User: The target is a glucanase from Stappiaceae: MTTGMALFLSLAPAHAEPVFGASARSKEAVSLWLGSAWRDYTSRHMTPEGAVIDDANEGISHSEGQGYGMVLAVAVDDRETFKLIRDYTYENLQVRKDHLFAWKVLHTPEGPNVADTNNATDGDLLIAWALIEAYKSWGDPEDLASAKVVLADIAATLLQQTALGPVLVPGSEGFVSGDHQTVTVNPSYWVYPALETIAEFDTSANWGEVAVVGEDVLDLSQRAPSYLPPDWVDIGGLKLVPSDKFTPEFGYNAIRVPLYLALSRNALRVKKAADFSTLRGFADPRGPSVTQIVTGEPKSVMGGIGFRAIAALTRCMDKAEPFPSELLQIGTDDYYSTTLQIFTILAIAERYPQCLSPEW

The starting minibinder is: MSEEEELEEELEEFIEEAVEEFVENIEEDVEDFVKLVEAVLEDDDFDPEEKKQTIEIFFERLIRLMEFRMSDLERKIRRVREELE

Here is the predicted structure of the unmutated complex.
């Protein structure tokens, strides 16, 4: 019985019947929580001008943070804040000769300063995704047109053909070797819910195929002893290895992988998200751990509320454990942890209402 | 030719092109799968267990691509039905 094609509850297609008994009160309570969490987020992690501030990273703003802020603003129906973040992003990060965004901007006494014009492709994808969601919600055709211009530039310059098909190059410079035989990729740059929505609105690339290649990268890099995806992977042939340009670990990048898979409308991707709950370094009761890929040894716990929230979601998806109410605290964490917390609760509200505790 | 007849001819051409594209894509997906399997089997950097695991991954990849192709075709056919209703 697949009730899964309605956007509401389509997330439980193969093994769970829709729980109509998830009460209207429970959905309303989550909606109220999201409103409160968003007000806290904008007060602590955003400037009045629309810059999202990464307070754990020298107070910079970056294309990922702008993209996340824009997506969340649409998700909570805050059009005014969406416009502030969008306009800041275009004014201060769209400083390249193409239409992609510089990955970071520094806040100086003389104003915003971009020293490095390289892009971060997941930031560009998040911004394009947010623009499409804004178009879907509020109908401004300029938002859709702007998204398609960004997507055309990603398609033209950031999809490298490999034996696996088109891979997302993480940025315009520094990720393809001089002989073009090795590509360094970041498995967490495949933002599956973004690629799925983008595929509905844009044909400058086969975005469905791009998403399938992302799953191939996960499957081929999730090997013994940890079975966790590395933050960074080199593709030089069919045997994928952790990149030696970075610390070979599952860490603060790849923690996003199970969240993006959980947000997918594809049942196989949802299954992959749930499977993370079984992995040693991820299943630590104190929270997921930064894990050395070569040895499989956990190094340190990612104890922030957002990382614990992702792990709790996967346990609910896998074992029907209710999402713990202590992970609903607002105002405790930095920009990145709080961002991931809010996205996790958004996933629960829209796709995994069975994770709601009756005590919410 | 009436506008109704012209629409029906356009929808027939659209369906034919969608099915042809679907078939072509499936053929390419299968050809790619065969090439990937052959490449793995010939690669001495893979031990036999690694070859088995990698080939299983590529077969699952083929299945995911075929499901994507079918979903794409289904969407196009649904549009035709909507244009006639």
């Amino acid at each position: 019985m697949t009730t899964g094609m309605a956007l509401f509850l389509s997330l439980a297609p193969a093994h769970a019947e829709p729980v109509f008994g998830a009460s209207a009160r429970s959905k309303e309570a989550v909606s109220l929580w999201l409103g409160s969490a968003w007000r806290d987020y904008t007060s602590r992690h955003m400037t009045p001008e629309g810059a999202v501030i990464d307070d754990a990273n020298e107070g910079i703003s970056h294309s990922e943070g702008q993209g996340y802020g824009m997506v969340l603003a649409v998700a909570v129906d805050d059009r005014e804040t969406f416009k502030l973040i969008r306009d800041y992003t275009y004014e201060n990060l769209q400083v390249r000769k193409d239409h992609l965004f510089a990955w970071k901007v520094l806040h100086t006494p003389e104003g915003p300063n971009v020293a490095d014009t390289n892009n971060a492709t997941d930031g560009d994808l998040l911004i394009a995704w947010a623009l499409i969601e804004a178009y879907k919600s509020w109908g401004d055709p300029e938002d859709l047109a702007s998204a398609k211009v960004v997507l055309a530039d990603i398609a033209a310059t950031l999809l490298q053909q490999t034996a696996l098909g088109p891979v997302l190059v993480p940025g315009s410079e520094g990720f393809v070797s001089g002989d073009h035989q090795t590509v360094t990729v970041n498995p967490s740059y495949w933002v599956y819910p973004a690629l799925e929505t983008i595929a509905e609105f844009d044909t400058s690339a086969n975005w469905g195929e791009v998403a399938v290649v992302g799953e191939d990268v996960l499957d081929l890099s999730q090997r013994a002893p940890s079975y966790l995806p590395p933050d960074w992977v080199d593709i030089g042939g069919l045997k994928l290895v952790p990149s030696d340009k970075f610390t070979p670990e599952f860490g603060y990048n790849a923690i996003r992988v199970p969240l993006y898979l959980a947000l997918s409308r594809n049942a196989l991707r949802v299954k992959k998200a749930a499977d993370f709950s079984t992995l040693r370094g991820f299943a630590d009761p104190r929270g997921p751990s930064v894990t050395q890929i070569v040895t499989g040894e956990p190094k340190s716990v990612m104890g922030g509320i957002g990382f614990r929230a992702i792990a709790a979601l996967t346990r609910c998806m896998d074992k029907a454990e209710p999402f713990p109410s202590e992970l609903l605290q607002i105002g405790t964490d930095d920009y990145y942890s709080t961002t991931l917390q809010i996205f996790t609760i958004l996933a629960i509200a829209e796709r995994y209402p069975q994770c709601l505790s009756p005590e919410w | 030719m009436s506008e109704e007849e012209e629409l029906e001819e356009e929808l027939e051409e659209f369906i034919e092109e969608a099915v042809e594209e679907f078939v072509e894509n499936i053929e390419e997906d299968v050809e790619d799968f065969v090439k990937l399997v052959e490449a793995v089997l010939e690669d001495d950097d893979f031990d036999p267990e690694e070859k088995k695991q990698t080939i299983e991954i590529f077969f699952e990849r083929l299945i995911r691509l075929m499901e994507f192709r079918m979903s794409d075709l289904e969407r196009k056919i649904r549009r035709v039905r909507e244009e006639l209703e």

All structures and outcomes here are computed predictions, not measurements.

Does F68→W push the binder's affinity up or down?

Expert: Up, and by a lot, the prediction says. F68, on the binder's second helix, rests against the target's N206 and G208. Tryptophan keeps the G208 contact, reaches A199 and hydrogen-bonds to N206, so its larger ring and NH group probably both suit this site. The binder also shifts, letting its R69 form a salt bridge with target E209. This mutant becomes the reference.

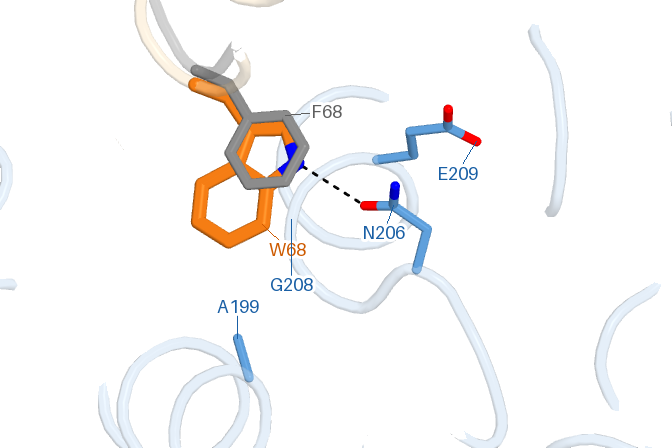
F68→W is shown with target A199, N206, G208 and E209, with the old side chain gray, the new one orange and target residues blue. Dashes in these pictures mark polar contacts in a single prediction; the text follows the consensus of the predictions, so the two can differ.

User: Predict the consequence of I57→M + F58→M + R61→K + R64→Q for target engagement.

Expert: Probably much weaker engagement. In the reference, binder I57 and F58 cover a hydrophobic patch made of target L164, L220 and L238. Binder R61 pairs with target D216, and R64 with E215, D216 and D219. The mutant cannot be placed reliably. Losing an aromatic ring and a positive charge may be responsible, but the edits' effects cannot be separated.

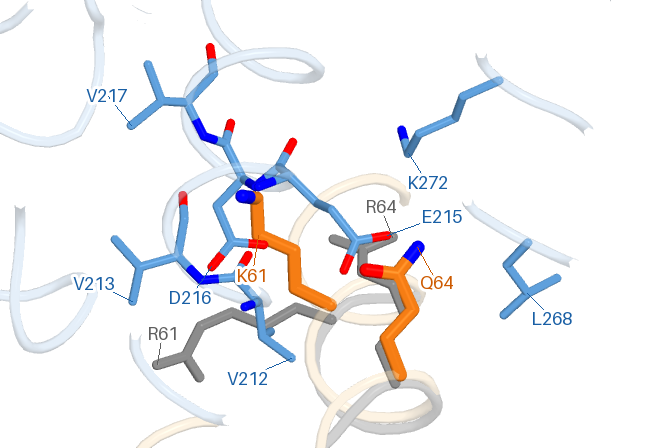
R64→Q and R61→K are laid onto the reference pose near target V212, E215, D216 and K272.

User: How does E67→K alter the way the binder recognises the target?

Expert: Predicted recognition worsens, so the edit is dropped. At this second-helix position, glutamate and lysine alike only graze target L268, and the contacts don't explain the loss. The charge reversal may disturb longer-range electrostatics.

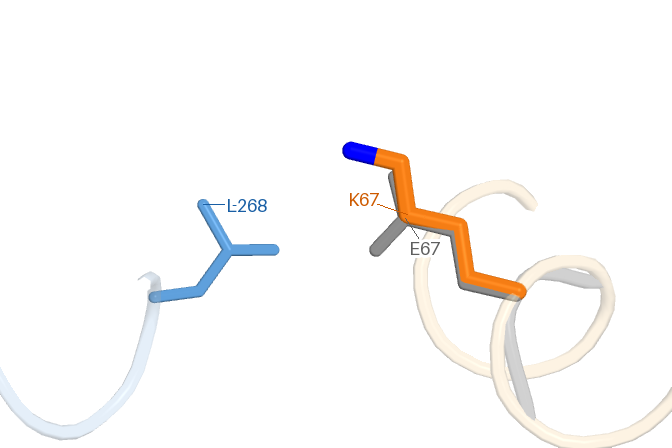
E67→K is shown beside target L268.

User: Should L65→F go into the affinity-maturation round?

Expert: No; it is predicted to undermine binding severely. Phenylalanine meets target E209 and V212 just as leucine does, but the binder moves. Further along the same helix, W68 loses its contact with target A199 and its hydrogen bond to N206, while R69 no longer lies against E209. The ring is probably too bulky to let the helix sit as before.

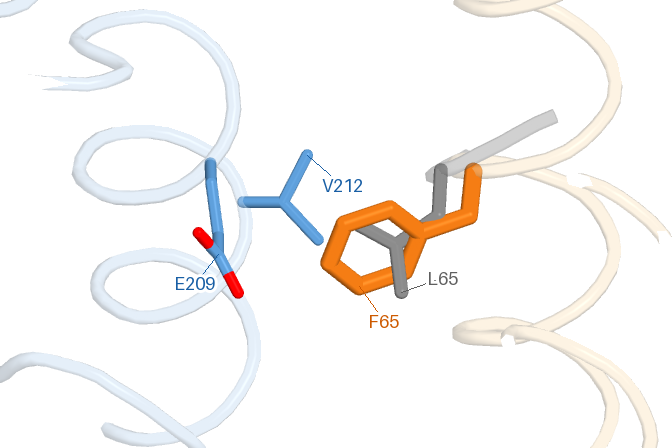
L65→F is shown with target E209 and V212.

User: True or false: compared with the reference, V40→F + I57→A + R64→Y + E74→V changes binding very little.

Expert: False; modelled binding deteriorates sharply, and no dependable complex emerges. Alanine removes most of the side chain that I57 lays against target D219 and L220, and tyrosine cannot reproduce R64's salt bridges. These seem the likelier causes, since V40 on the binder's first helix only brushes target L238 and E74 has no stable partner.

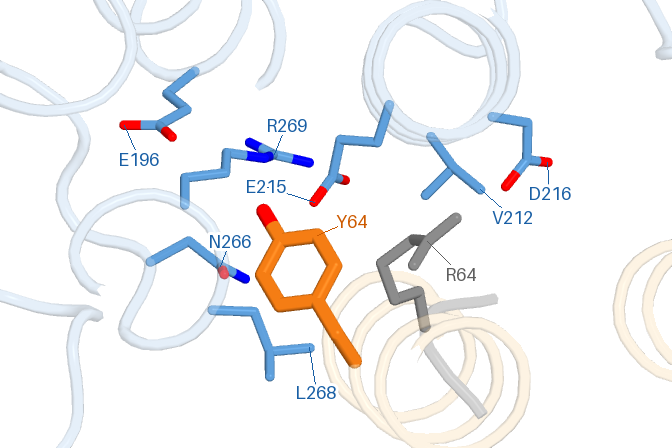
R64→Y is shown among target V212, E215, D216 and L268.

User: What's your view of L36→E + E60→L + R69→P + R75→I: affinity up or down?

Expert: Far down in the prediction, with the binder's placement uncertain. Binder L36, on the first helix, nestles against target A163 and L238, nonpolar surroundings that should disfavor glutamate. Proline at 69 removes the salt bridge to target E209 and may distort the second helix. Binder E60 and R75 make little contact in the reference, though no edit can be singled out.

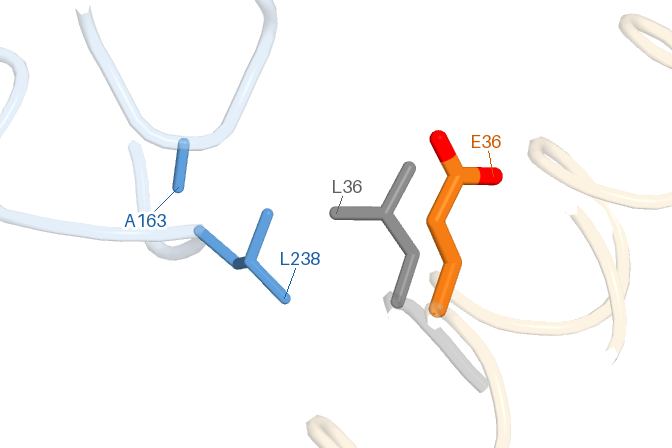
L36→E is shown with target A163 and L238.

User: What do you expect D29→N + D32→N + R61→K + S71→T to do to engagement?

Expert: Essentially no change is expected. Binder positions 29, 32 and 71 have no lasting target contact before or after. Lysine at 61 preserves arginine's salt bridge with target D216 and its hydrogen bond to the L164 backbone, suggesting that either long, positive side chain serves. Binder R69 lets go of target E209 without an evident net cost. The reference still carries only F68→W.

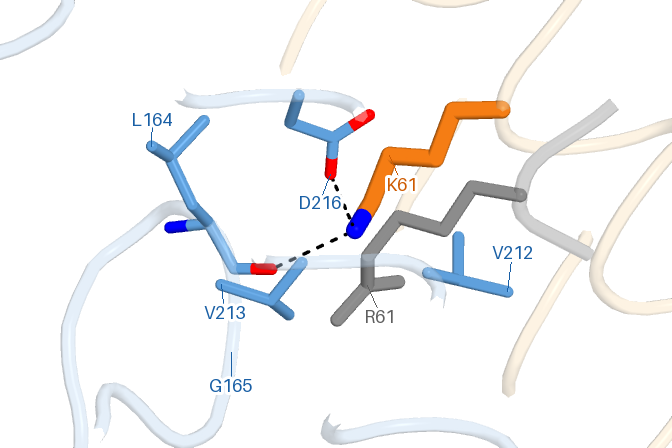
R61→K is shown with target L164, G165, V212, V213 and D216.

User: How does E67→P affect recognition?

Expert: Computed recognition worsens greatly. The glancing contact with target L268 disappears, and the neighbours suffer too: binder R64 leaves target V212, W68 loses its hydrogen bond to N206, and R69 stops resting on E209. Proline lacks the backbone NH that a helix relies on, so it probably deforms this stretch.

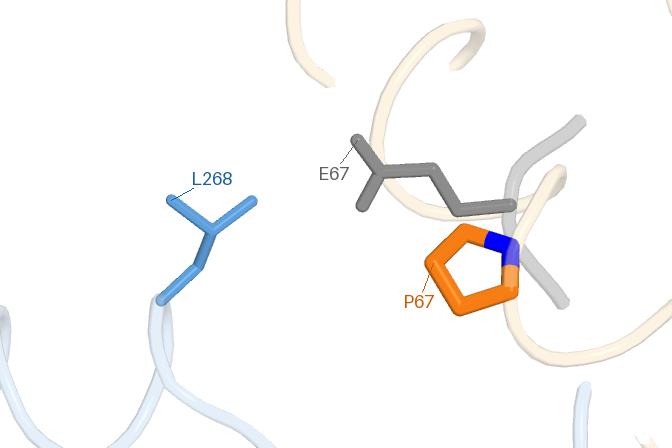
E67→P is shown beside target L268.

User: Does F46→L + F58→W + R61→I + E67→Q belong in the maturation round?

Expert: No; predicted binding falls steeply, leaving no trustworthy arrangement to inspect. In the reference, F46 in the binder's loop lies against target L238 and K239, which leucine might cover less well. Tryptophan may crowd the leucine patch that F58 occupies, and isoleucine cannot replace R61's salt bridge with target D216. Any of these, or the lost charge at 67, could contribute.

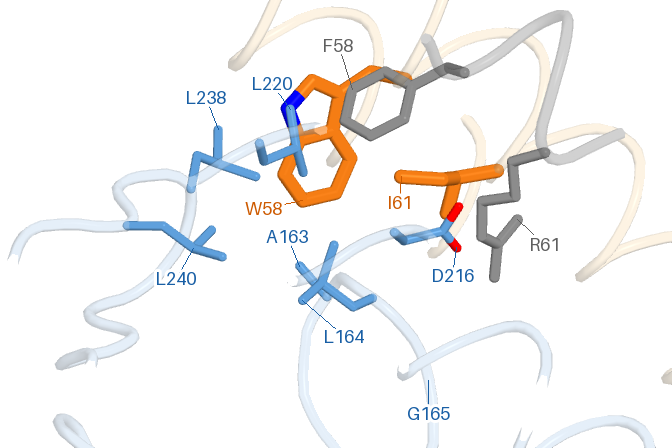
F58→W and R61→I are shown with target L164, D216, L220 and L238.

User: True or false: E20→Q + N25→S + E60→M + R61→K leaves binding close to that of the reference.

Expert: False; predicted binding improves. Binder E60 has no consistent partner, whereas methionine reaches target L268, and the binder adjusts its position. K61 maintains the links to target L164 and D216, while first-helix positions 20 and 25 stay out of steady contact. The new hydrophobic contact is a plausible source of the gain, but no mutant isolates it. All four edits enter the reference.

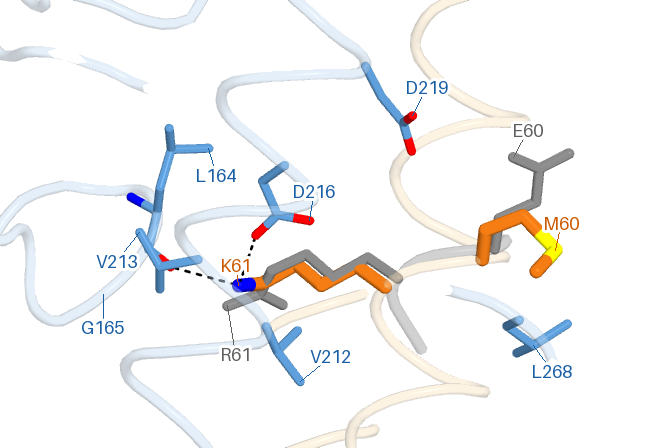
R61→K and E60→M are shown with target L164, D216, D219 and L268.

User: Would you say L65→P moves affinity up or down?

Expert: Down, heavily, according to the prediction, which finds no convincing way to seat the binder. L65 normally sits against target E209 and V212. Proline probably both gives up that packing and bends the helix in the middle of the interface.

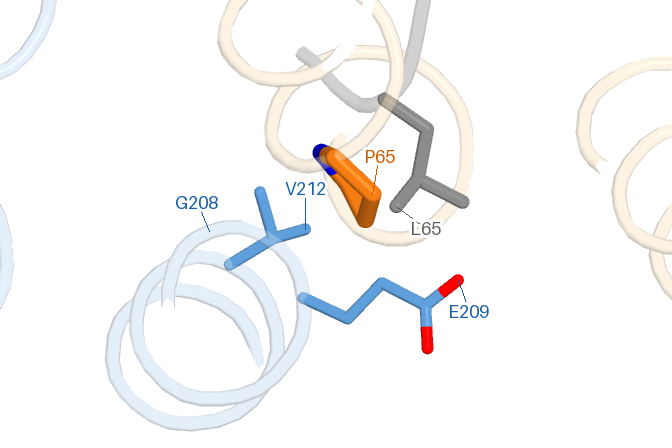
L65→P is laid onto the reference pose near target G208, E209 and V212.

User: Predict how F58→Y + K61→H + R64→L + S71→K affects engagement.

Expert: Engagement is expected to be far weaker. Tyrosine at 58 retains target L164 but loses L220 and L238, perhaps because its hydroxyl suits the leucines poorly. H61 touches target V212 and hydrogen-bonds to D216, but the salt bridge is gone. L64 keeps V212 while forfeiting the salt bridges to E215 and D219. Position 71 still lacks a stable partner, and binder L36 and R75 slip off target L238 and E200, respectively. Both packing and charge pairing suffer, so blame cannot go to one edit.

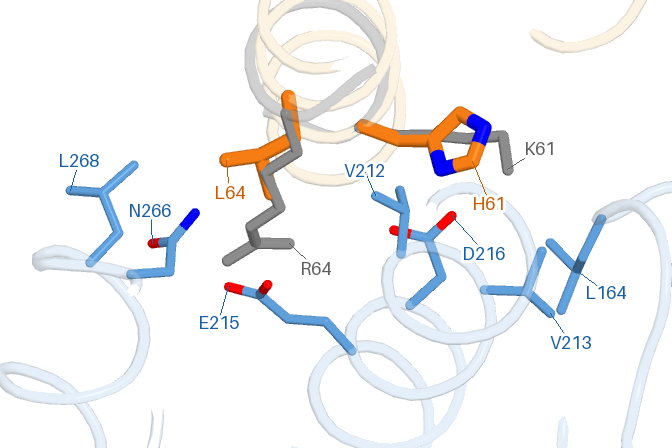
R64→L and K61→H are shown with target L164, V212, E215 and D216.

User: How does E10→L change recognition?

Expert: Modelled recognition is about the same. Neither side chain at this first-helix position steadily touches the target. Binder W68 trades its hydrogen bond to target N206 for simple packing and loses A199, with no clear consequence. The edit is not kept.

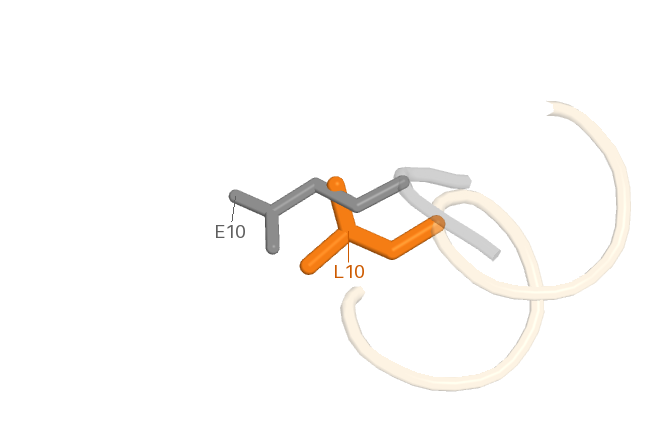
E10→L is shown with no target residue close enough to draw.

User: Which design is best overall?

Expert: The one carrying E20→Q + N25→S + E60→M + R61→K + F68→W, which is predicted to bind far better than the start: MSEEEELEEELEEFIEEAVQEFVESIEEDVEDFVKLVEAVLEDDDFDPEEKKQTIEIFFMKLIRLMEWRMSDLERKIRRVREELE

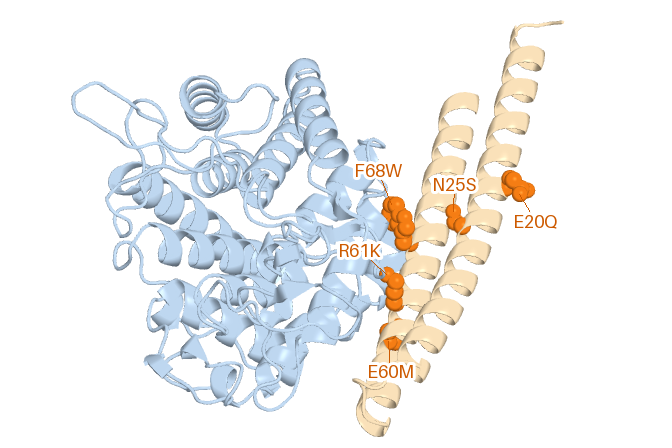
The final complex is shown with the target pale blue, the binder pale orange and side chains that differ from the start as orange spheres.

User: What does this target want from a binder?

Expert: The predictions favor an unbroken second helix that combines hydrophobic packing with positive charge. Tryptophan at binder position 68, beside target A199, N206 and G208, is the clearest gain. Leucine fits at 65, and methionine at 60 may help by reaching target L268.

Binder L36, F46, I57 and F58 cover the target's leucine patch, while lysine or arginine at 61 and arginine at 64 meet its acidic E215, D216 and D219. Support for these comes from contacts and combined edits, so their individual weights are uncertain. Binder D45 and E50 also hold target K239, though neither is varied.

The predictions argue against proline in the second helix, phenylalanine at 65 and lysine at 67, and more tentatively against removing the charges at 61 and 64 or placing polar groups on the leucine patch.